User: The target is a response regulator receiver domain-containing protein from Mucilaginibacter, possibly just one domain of it.

Target sequence: MDQKNITSNILVIDDGEIDNIIFEKVVKRVMSNSNIDACYDAKSAIDKLMHISNTAPHLFPDYIFLDLTMPVMDGWDFLDEFRRLNIDPLKQSKIYLLSSSISIKDINRSRMNPLVFDFISKPMNRQKAEAIFEVS

Starting minibinder, 88 residues: MSLREKRAAKLQKKLLKKQLKKSKNPFNRKIIRQIIAMLDDPNVPLEFAVNYLEALEIYTKRHGDPDAKGLGKIRKKVDKVLASPENQ

The predicted pose of the binder on its target:
């Protein structure tokens, strides 16, 4: 009854199953009352988000974690399509970029993209998750 | 790195090298080699290597892979060292 804003909806978009398993395990431990979903490619993620936006907007992710390196449609392509389709007009989601390497070029590019909340190196770990999800 | 963590890292590396010799799955071998490389890199926290080991165990169980049993034994032994009292 008194938990109206408790459950966080979290989407991770990463073609690597090992990385998704690490993400889910680590994040669930920090955010035990969360719904964590995974997409293994950018196109399916776009389709899912469009569907949620149109049919059940209260289930739209509060957090999107997006791998930069994916085949066919990479993380930057995802961000372009996300913006072009106006998927999140109410700006409900914080979009975090994930990368296996820390590139100055990628960091600078992320800082210039208004959709990107922050840039996080892979793998996800407890310290990073605690920093992201702690209530201020 | 603590003495406990140094012992856990040494044990994890030793057992993963043995598992690598047994593993027939190219993907599993790739991940095992990556974990070993993490354990050899002083700039990489042990937590990363432990998290990858746990994830590979989960992955191999999900896919019915024969490596799952050996990986589970490694994870349990590493967990025991990390949970033990600190010794000099």

Where does it sit?

Advisor: Mainly through its third helix, it lies against the target's helical Ile18, Ile21 and Ile22, with Glu17 and Lys25 alongside and Pro123 to Arg126 nearby. All structures and outcomes here are computed predictions, and real binding may differ.

User: The starting design is the current lead. The first step puts methionine in place of binder Leu56, which grazes target Ile18, and arginine in place of His63, which hydrogen-bonds to target Glu17. Any binding penalty?

Advisor: Yes, a large predicted penalty. Arg63 forms a salt bridge with Glu17 and Met56 still grazes Ile18, but the binder shifts: its Phe27 leaves Ile18, and its Phe48 moves there from target Pro123 and Asn125. This step cannot separate the two mutations.

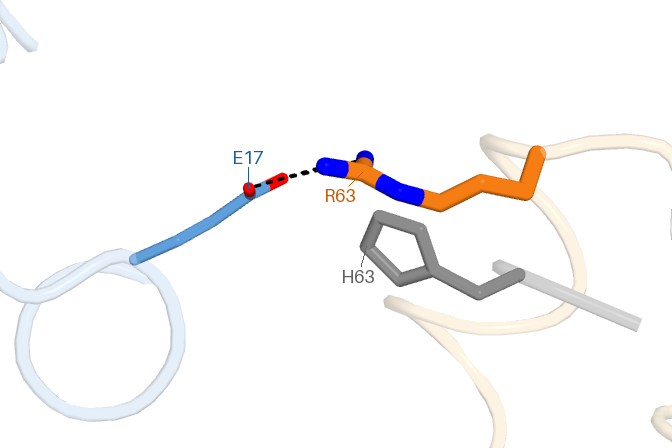
Arginine in place of His63 near Glu17, with the old side chain gray, the new one orange and target residues blue. Here and below, any dashes link polar atoms that lie close in one sampled model; the description keeps to bonds found in a majority of the models.

User: Rate this pair for affinity: phenylalanine in place of binder Glu47, which hydrogen-bonds to target Arg126's backbone, and serine in place of Ala55, which rests against target Ile21 and Ile22.

Advisor: Strongly negative, most likely, with no reliable placement of the binder. Phenylalanine's side chain cannot make that hydrogen bond, and serine brings a hydroxyl to a greasy surface. Either could be responsible.

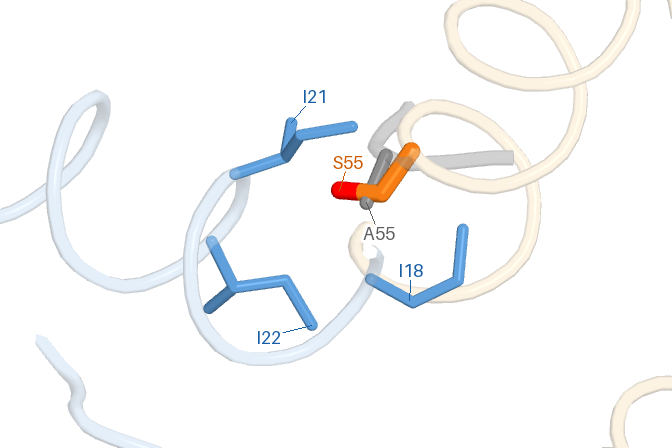
Serine in place of Ala55, with target Ile18, Ile21 and Ile22.

User: Binder Tyr59 lies against target Glu17 and Ile18. Would tryptophan in its place hurt binding?

Advisor: Yes, it's predicted to hurt badly. The binding arrangement becomes uncertain, perhaps because the larger ring fits poorly beside Glu17.

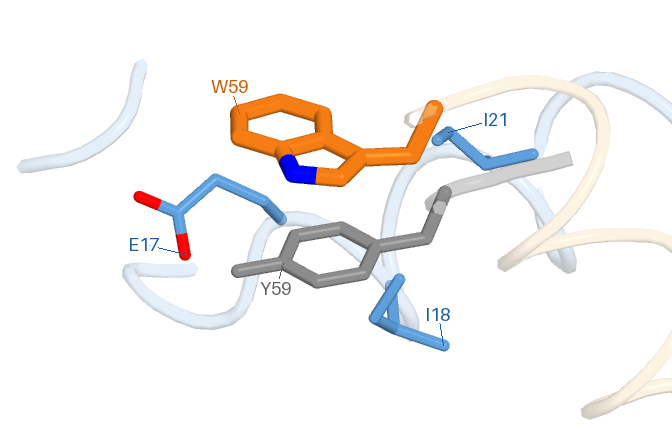
Tryptophan in place of Tyr59, with target Glu17, Ile18 and Ile21.

User: Binder Phe48 contacts target Pro123 and Asn125, while Tyr52 covers Ile18, Ile22 and Pro123 and hydrogen-bonds to Asp19. True or false: leucine in place of Phe48 with valine in place of Tyr52 would outperform the current lead.

Advisor: False, it should underperform by far. Leu48 makes no lasting contact and Val52 only brushes Ile22. Shortening both side chains may leave too little reaching the target.

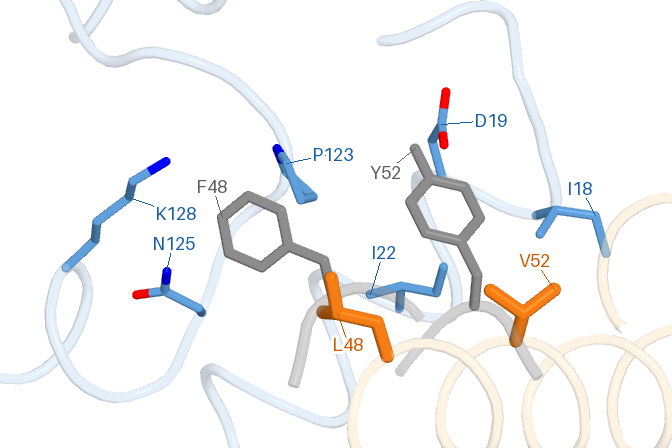
Valine in place of Tyr52 and leucine in place of Phe48, with target Ile18, Asp19, Ile22, Pro123 and Asn125.

User: Next, aspartate in place of binder Asn51, which skims target Ile22, Lys25 and Val26, and glycine in place of Glu54, which forms a salt bridge with Lys25. Any penalty?

Advisor: Yes, a predicted penalty. Asp51 pairs with target Arg29, but Gly54 loses hold of the target. Glycine also tends to destabilize helices, which may contribute.

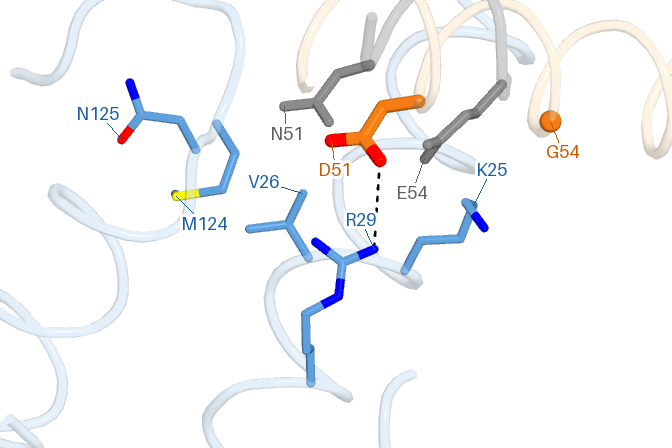
Aspartate in place of Asn51 and glycine in place of Glu54, with target Lys25, Val26 and Arg29.

User: How would you rate tryptophan in place of binder Tyr52, over target Ile18 and Ile22, plus phenylalanine in place of Ile58, which leans on Ile21?

Advisor: Very negative for affinity, most likely. No dependable complex emerges. Either larger ring might crowd the target's isoleucines.

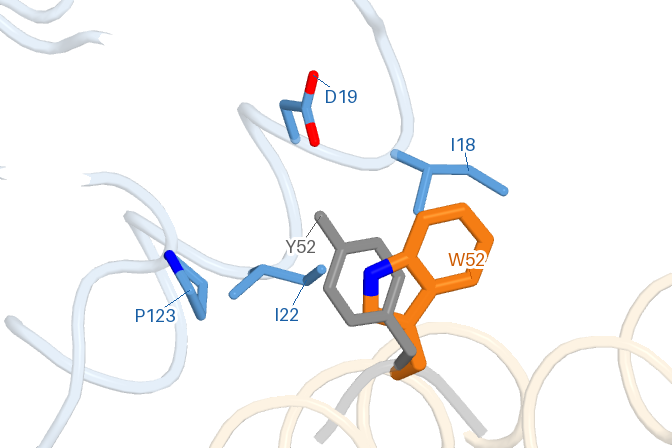
Tryptophan in place of Tyr52, with target Ile18, Asp19, Ile22 and Pro123.

User: Would binding suffer with aspartate in place of the lightly touching binder Asn51, and leucine in place of Ala55, against target Ile21 and Ile22?

Advisor: Yes, severely, by the prediction, and the binder's position is unresolved. Leucine suits a greasy surface but may need more room than alanine's spot allows. It isn't tested alone, though.

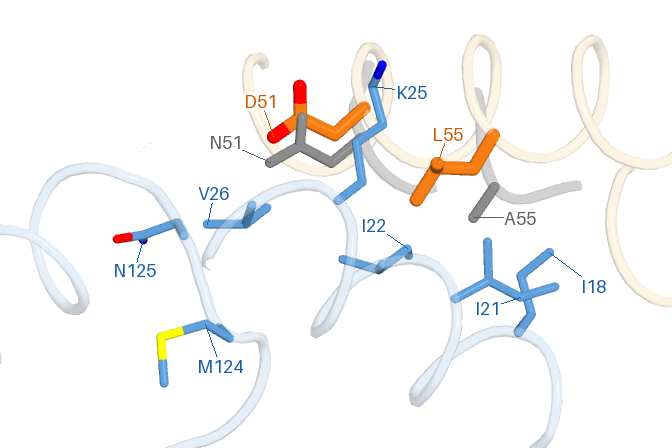
Leucine in place of Ala55 and aspartate in place of Asn51, with target Ile21, Ile22, Lys25 and Val26.

User: True or false: methionine in place of binder Ile58, the contact with target Ile21, would beat the current lead.

Advisor: False, it is expected to fall far behind, with no trustworthy docking. Both residues are hydrophobic, so isoleucine's compact, branched shape may be what matters.

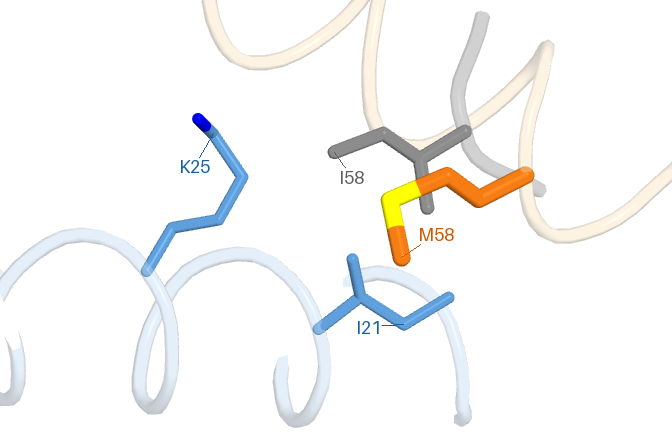
Methionine in place of Ile58, with target Ile21 and Lys25.

User: Binder Arg62 forms a salt bridge with target Glu17 and lies along Ile21. Any cost to methionine in its place?

Advisor: Yes, binding is predicted to weaken. Met62 only grazes both residues. Arginine probably suits this border because it offers a charged tip to Glu17 and a hydrocarbon stem to Ile21.

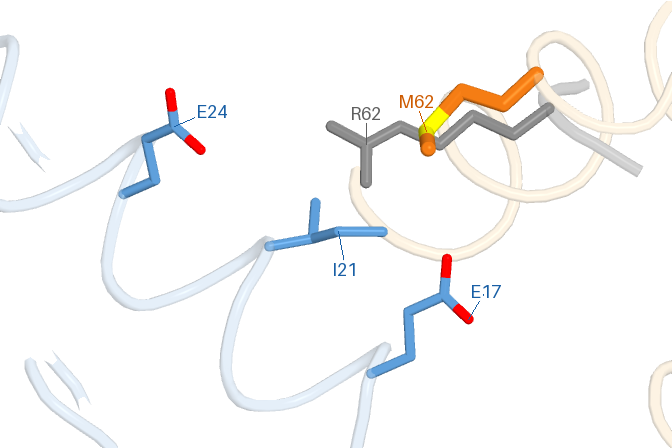
Methionine in place of Arg62, with target Glu17, Ile21 and Glu24.

User: Rate methionine in place of binder Leu56 on its own, where leucine just brushes target Ile18.

Advisor: Strongly negative for affinity, most likely. Met56 presses more fully against Ile18, but binder Phe27 and Phe48 shift as in the first step. This mutation alone is enough for that rearrangement, so a closer local contact may come at the expense of the overall fit.

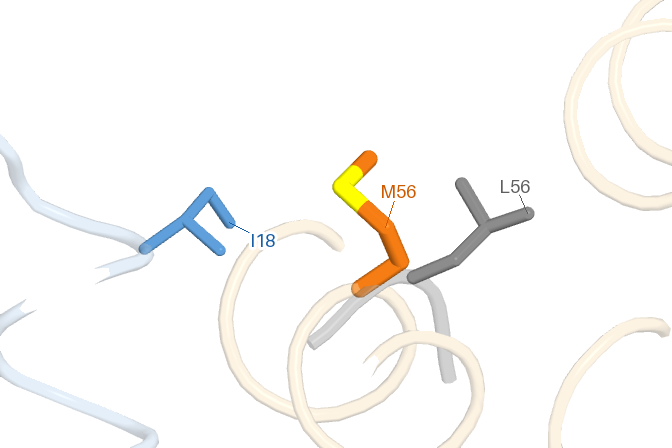
Methionine in place of Leu56 near target Ile18, with the old binder laid onto the new pose.

User: Would glycine in place of binder Ile58, which meets target Ile21, hurt binding?

Advisor: Yes, it's predicted to hurt greatly, and no clear binding position remains. Glycine removes the side chain and may loosen the helix. With methionine also faring poorly, this spot seems to need both bulk and a particular shape.

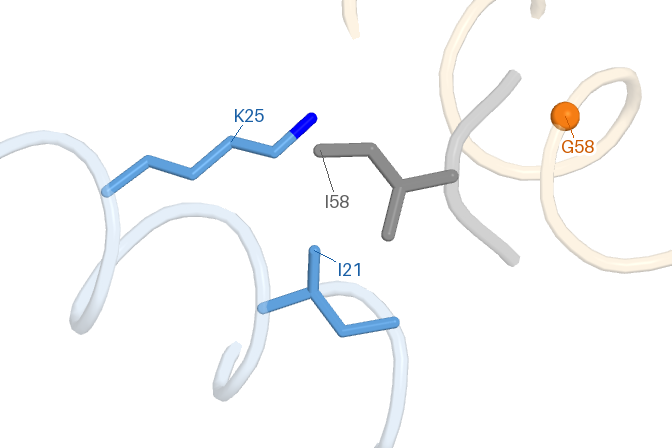
Glycine in place of Ile58, with target Ile21 and Lys25.

User: Take aspartate in place of binder Asn51, which skims target Ile22, Lys25 and Val26, with arginine in place of His63, Glu17's hydrogen-bond partner. True or false: it outperforms the current lead.

Advisor: False, the two should roughly tie. Asp51 lightly touches Ile22, Val26 and Arg29, while Arg63 forms a salt bridge with Glu17. Both seem tolerated, which points toward their partner mutations in the earlier losses. None of the mutations so far is kept.

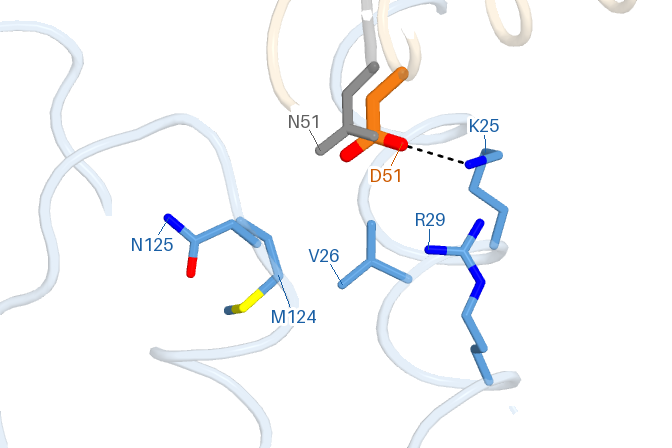
Aspartate in place of Asn51, with target Lys25, Val26 and Arg29.

User: Any penalty from lysine in place of binder Tyr52, which contacts target Ile18, Ile22 and Pro123 and hydrogen-bonds to Asp19?

Advisor: None; it's a predicted bonus, and this becomes the current lead. Lys52 keeps Ile18 and Ile22 but gives up Pro123 and Asp19, while binder Arg62 gains a salt bridge with target Glu24. Lysine's slender chain may reach the isoleucines better than valine with less crowding than a ring, and its charge may suit the nearby acids.

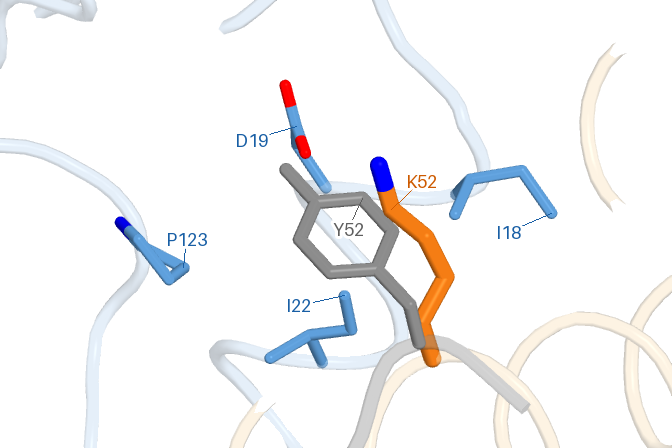
Lysine in place of Tyr52, with target Ile18, Asp19, Ile22 and Pro123.

User: Rate glutamate in place of binder Gln34, which has no stable target contact, with threonine in place of Phe48, against target Pro123 and Asn125.

Advisor: Positive for affinity, most likely, and both join the current lead. Glu34 stays clear of the target, Thr48 only grazes Pro123, and binder Glu54 loses its salt bridge with Lys25. The contacts don't explain the gain, and neither mutation can be credited alone.

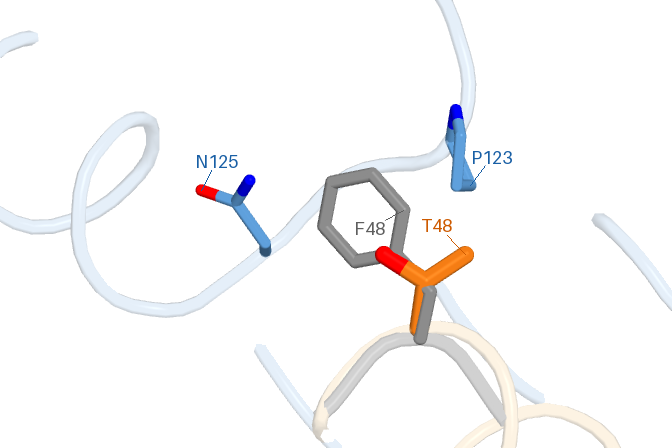
Threonine in place of Phe48, with target Pro123 and Asn125.

User: Would it hurt to put aspartate in place of binder Thr48, which grazes target Pro123, and serine in place of Asp65, a loop residue with no lasting target contact?

Advisor: No, it should help binding, actually, and both carry forward. Asp48 settles against Pro123 and hydrogen-bonds to Asn125, so a short polar side chain may suit this target loop. Ser65 stays off the target but could still contribute.

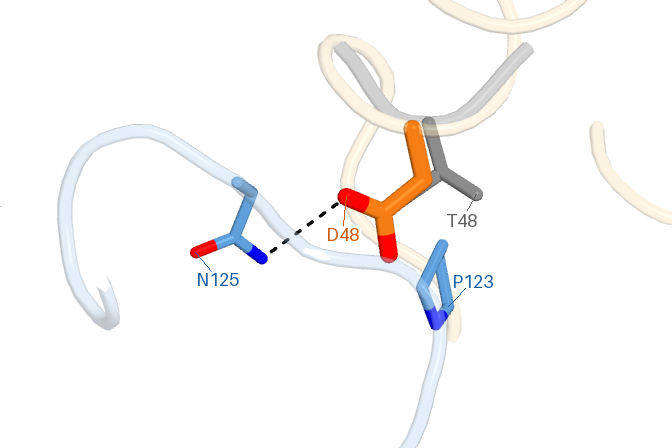
Aspartate in place of Thr48, with target Pro123 and Asn125.

User: Binder Glu47 hydrogen-bonds to target Arg126's backbone, and Glu54 now pairs with target Arg29. True or false: histidine in place of Glu47 with aspartate in place of Glu54 would outperform the current lead.

Advisor: False, the prediction is about a tie, so the lead stays. His47 makes no persistent contact and Asp54 only skims Lys25. Neither original interaction appears essential here.

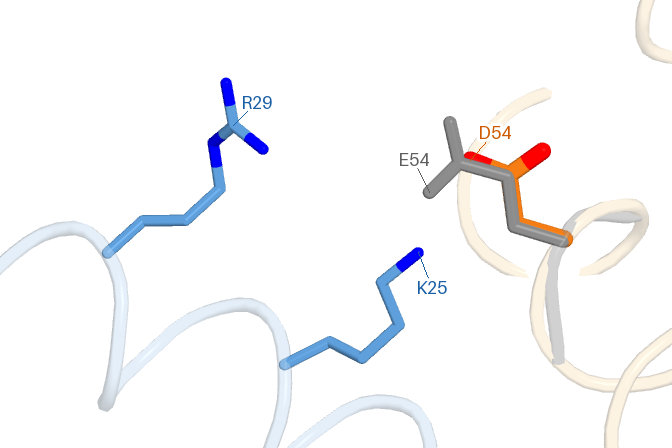
Aspartate in place of Glu54, with target Lys25 and Arg29.

User: Any penalty from leucine in place of binder Asp48, which holds target Pro123 and Asn125, plus tryptophan in place of Tyr59, against Glu17 and Ile18?

Advisor: Yes, a large predicted one. Leu48 keeps Pro123 but loses the hydrogen bond. Trp59 extends to Ile21 and binder Glu54 regains Lys25, yet binder Arg62 and His63 lose their bonds to Glu17. Tryptophan may disturb that cluster, consistent with its poor showing alone, though leucine may share the blame.

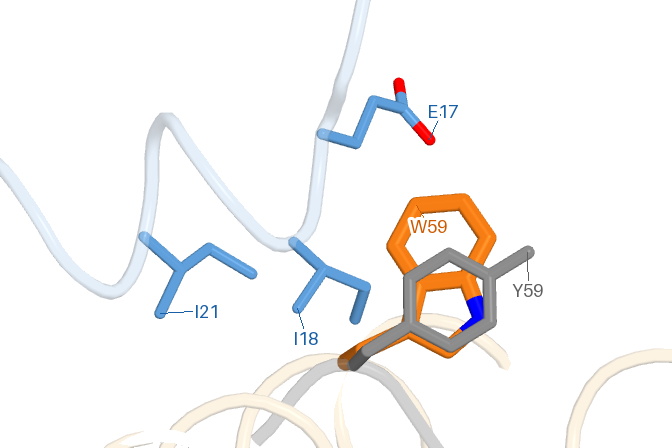
Tryptophan in place of Tyr59, with target Glu17, Ile18 and Ile21.

User: Rate tyrosine in place of binder Asp48, at target Pro123 and Asn125, with lysine in place of Asn51, which brushes Ile22, Val26, Arg29 and Met124.

Advisor: Negative for affinity, most likely. Tyr48 hydrogen-bonds to target Asp19 and spreads across Ile22, Ser100, Lys122 and Pro123, while Lys51 meets Ile22, Pro123 and Asn125. But binder Lys52 leaves Ile22, Glu47 trades Arg126 for Asn125, and Glu54 trades Arg29 for Lys25. The larger side chains may push the helix into a less favorable position.

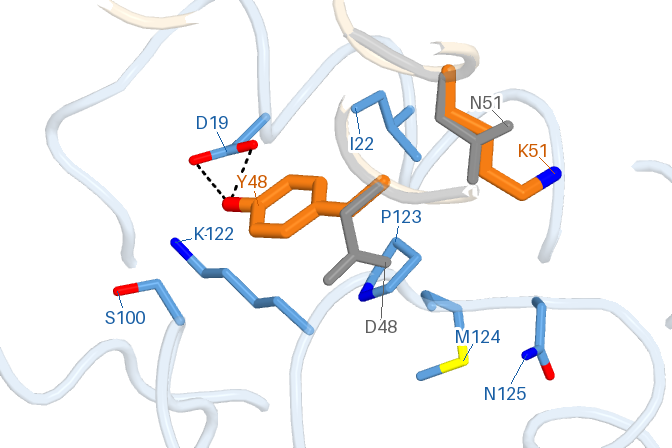
Tyrosine in place of Asp48 and lysine in place of Asn51, with target Asp19, Ile22, Pro123 and Asn125 and the old binder laid onto the new pose.

User: Which design is best overall?

Advisor: The one carrying Glu34, Asp48, Lys52 and Ser65. It is predicted to bind far better than the start, with a confidently modelled interface.

Final sequence: MSLREKRAAKLQKKLLKKQLKKSKNPFNRKIIREIIAMLDDPNVPLEDAVNKLEALEIYTKRHGSPDAKGLGKIRKKVDKVLASPENQ

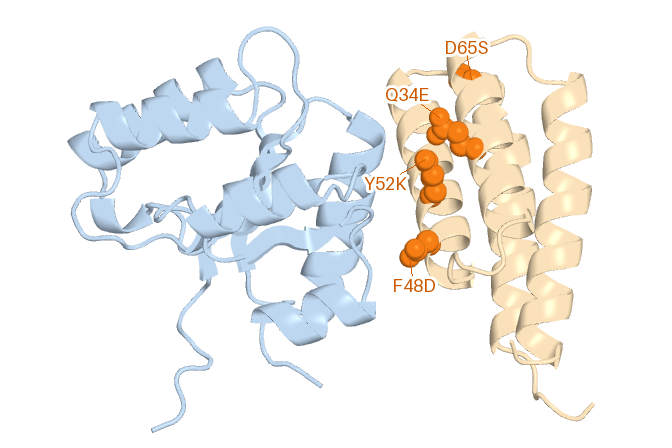
The final complex, with the target pale blue, the binder pale orange and side chains that differ from the start as orange spheres.

User: So what does this target want from a binder?

Advisor: The predictions favor a close fit over target Ile18, Ile21 and Ile22. On the binder, that means small Ala55, branched Ile58, slender Lys52 and aromatic Tyr59, with Phe27 reaching Ile18 and leucine retained at 56.

Around that core, they favor polar partners. Target Glu17 takes a positive charge from binder Arg62 and a hydrogen-bond donor at 63. The target's Pro123 and Asn125 appear to suit a short polar residue at 48, with aspartate in the best design. Binder Glu47 and Glu54 reach target Arg126 and Arg29 but seem more replaceable.

The predictions argue against tryptophan at 59, methionine at 56, methionine or glycine at 58, and losing the charge at 62. Substitutions at 55 and bulky residues at 48 also look risky, though that evidence comes only from paired mutations. A broader contact at one position is no guarantee of better predicted binding when it displaces its neighbors.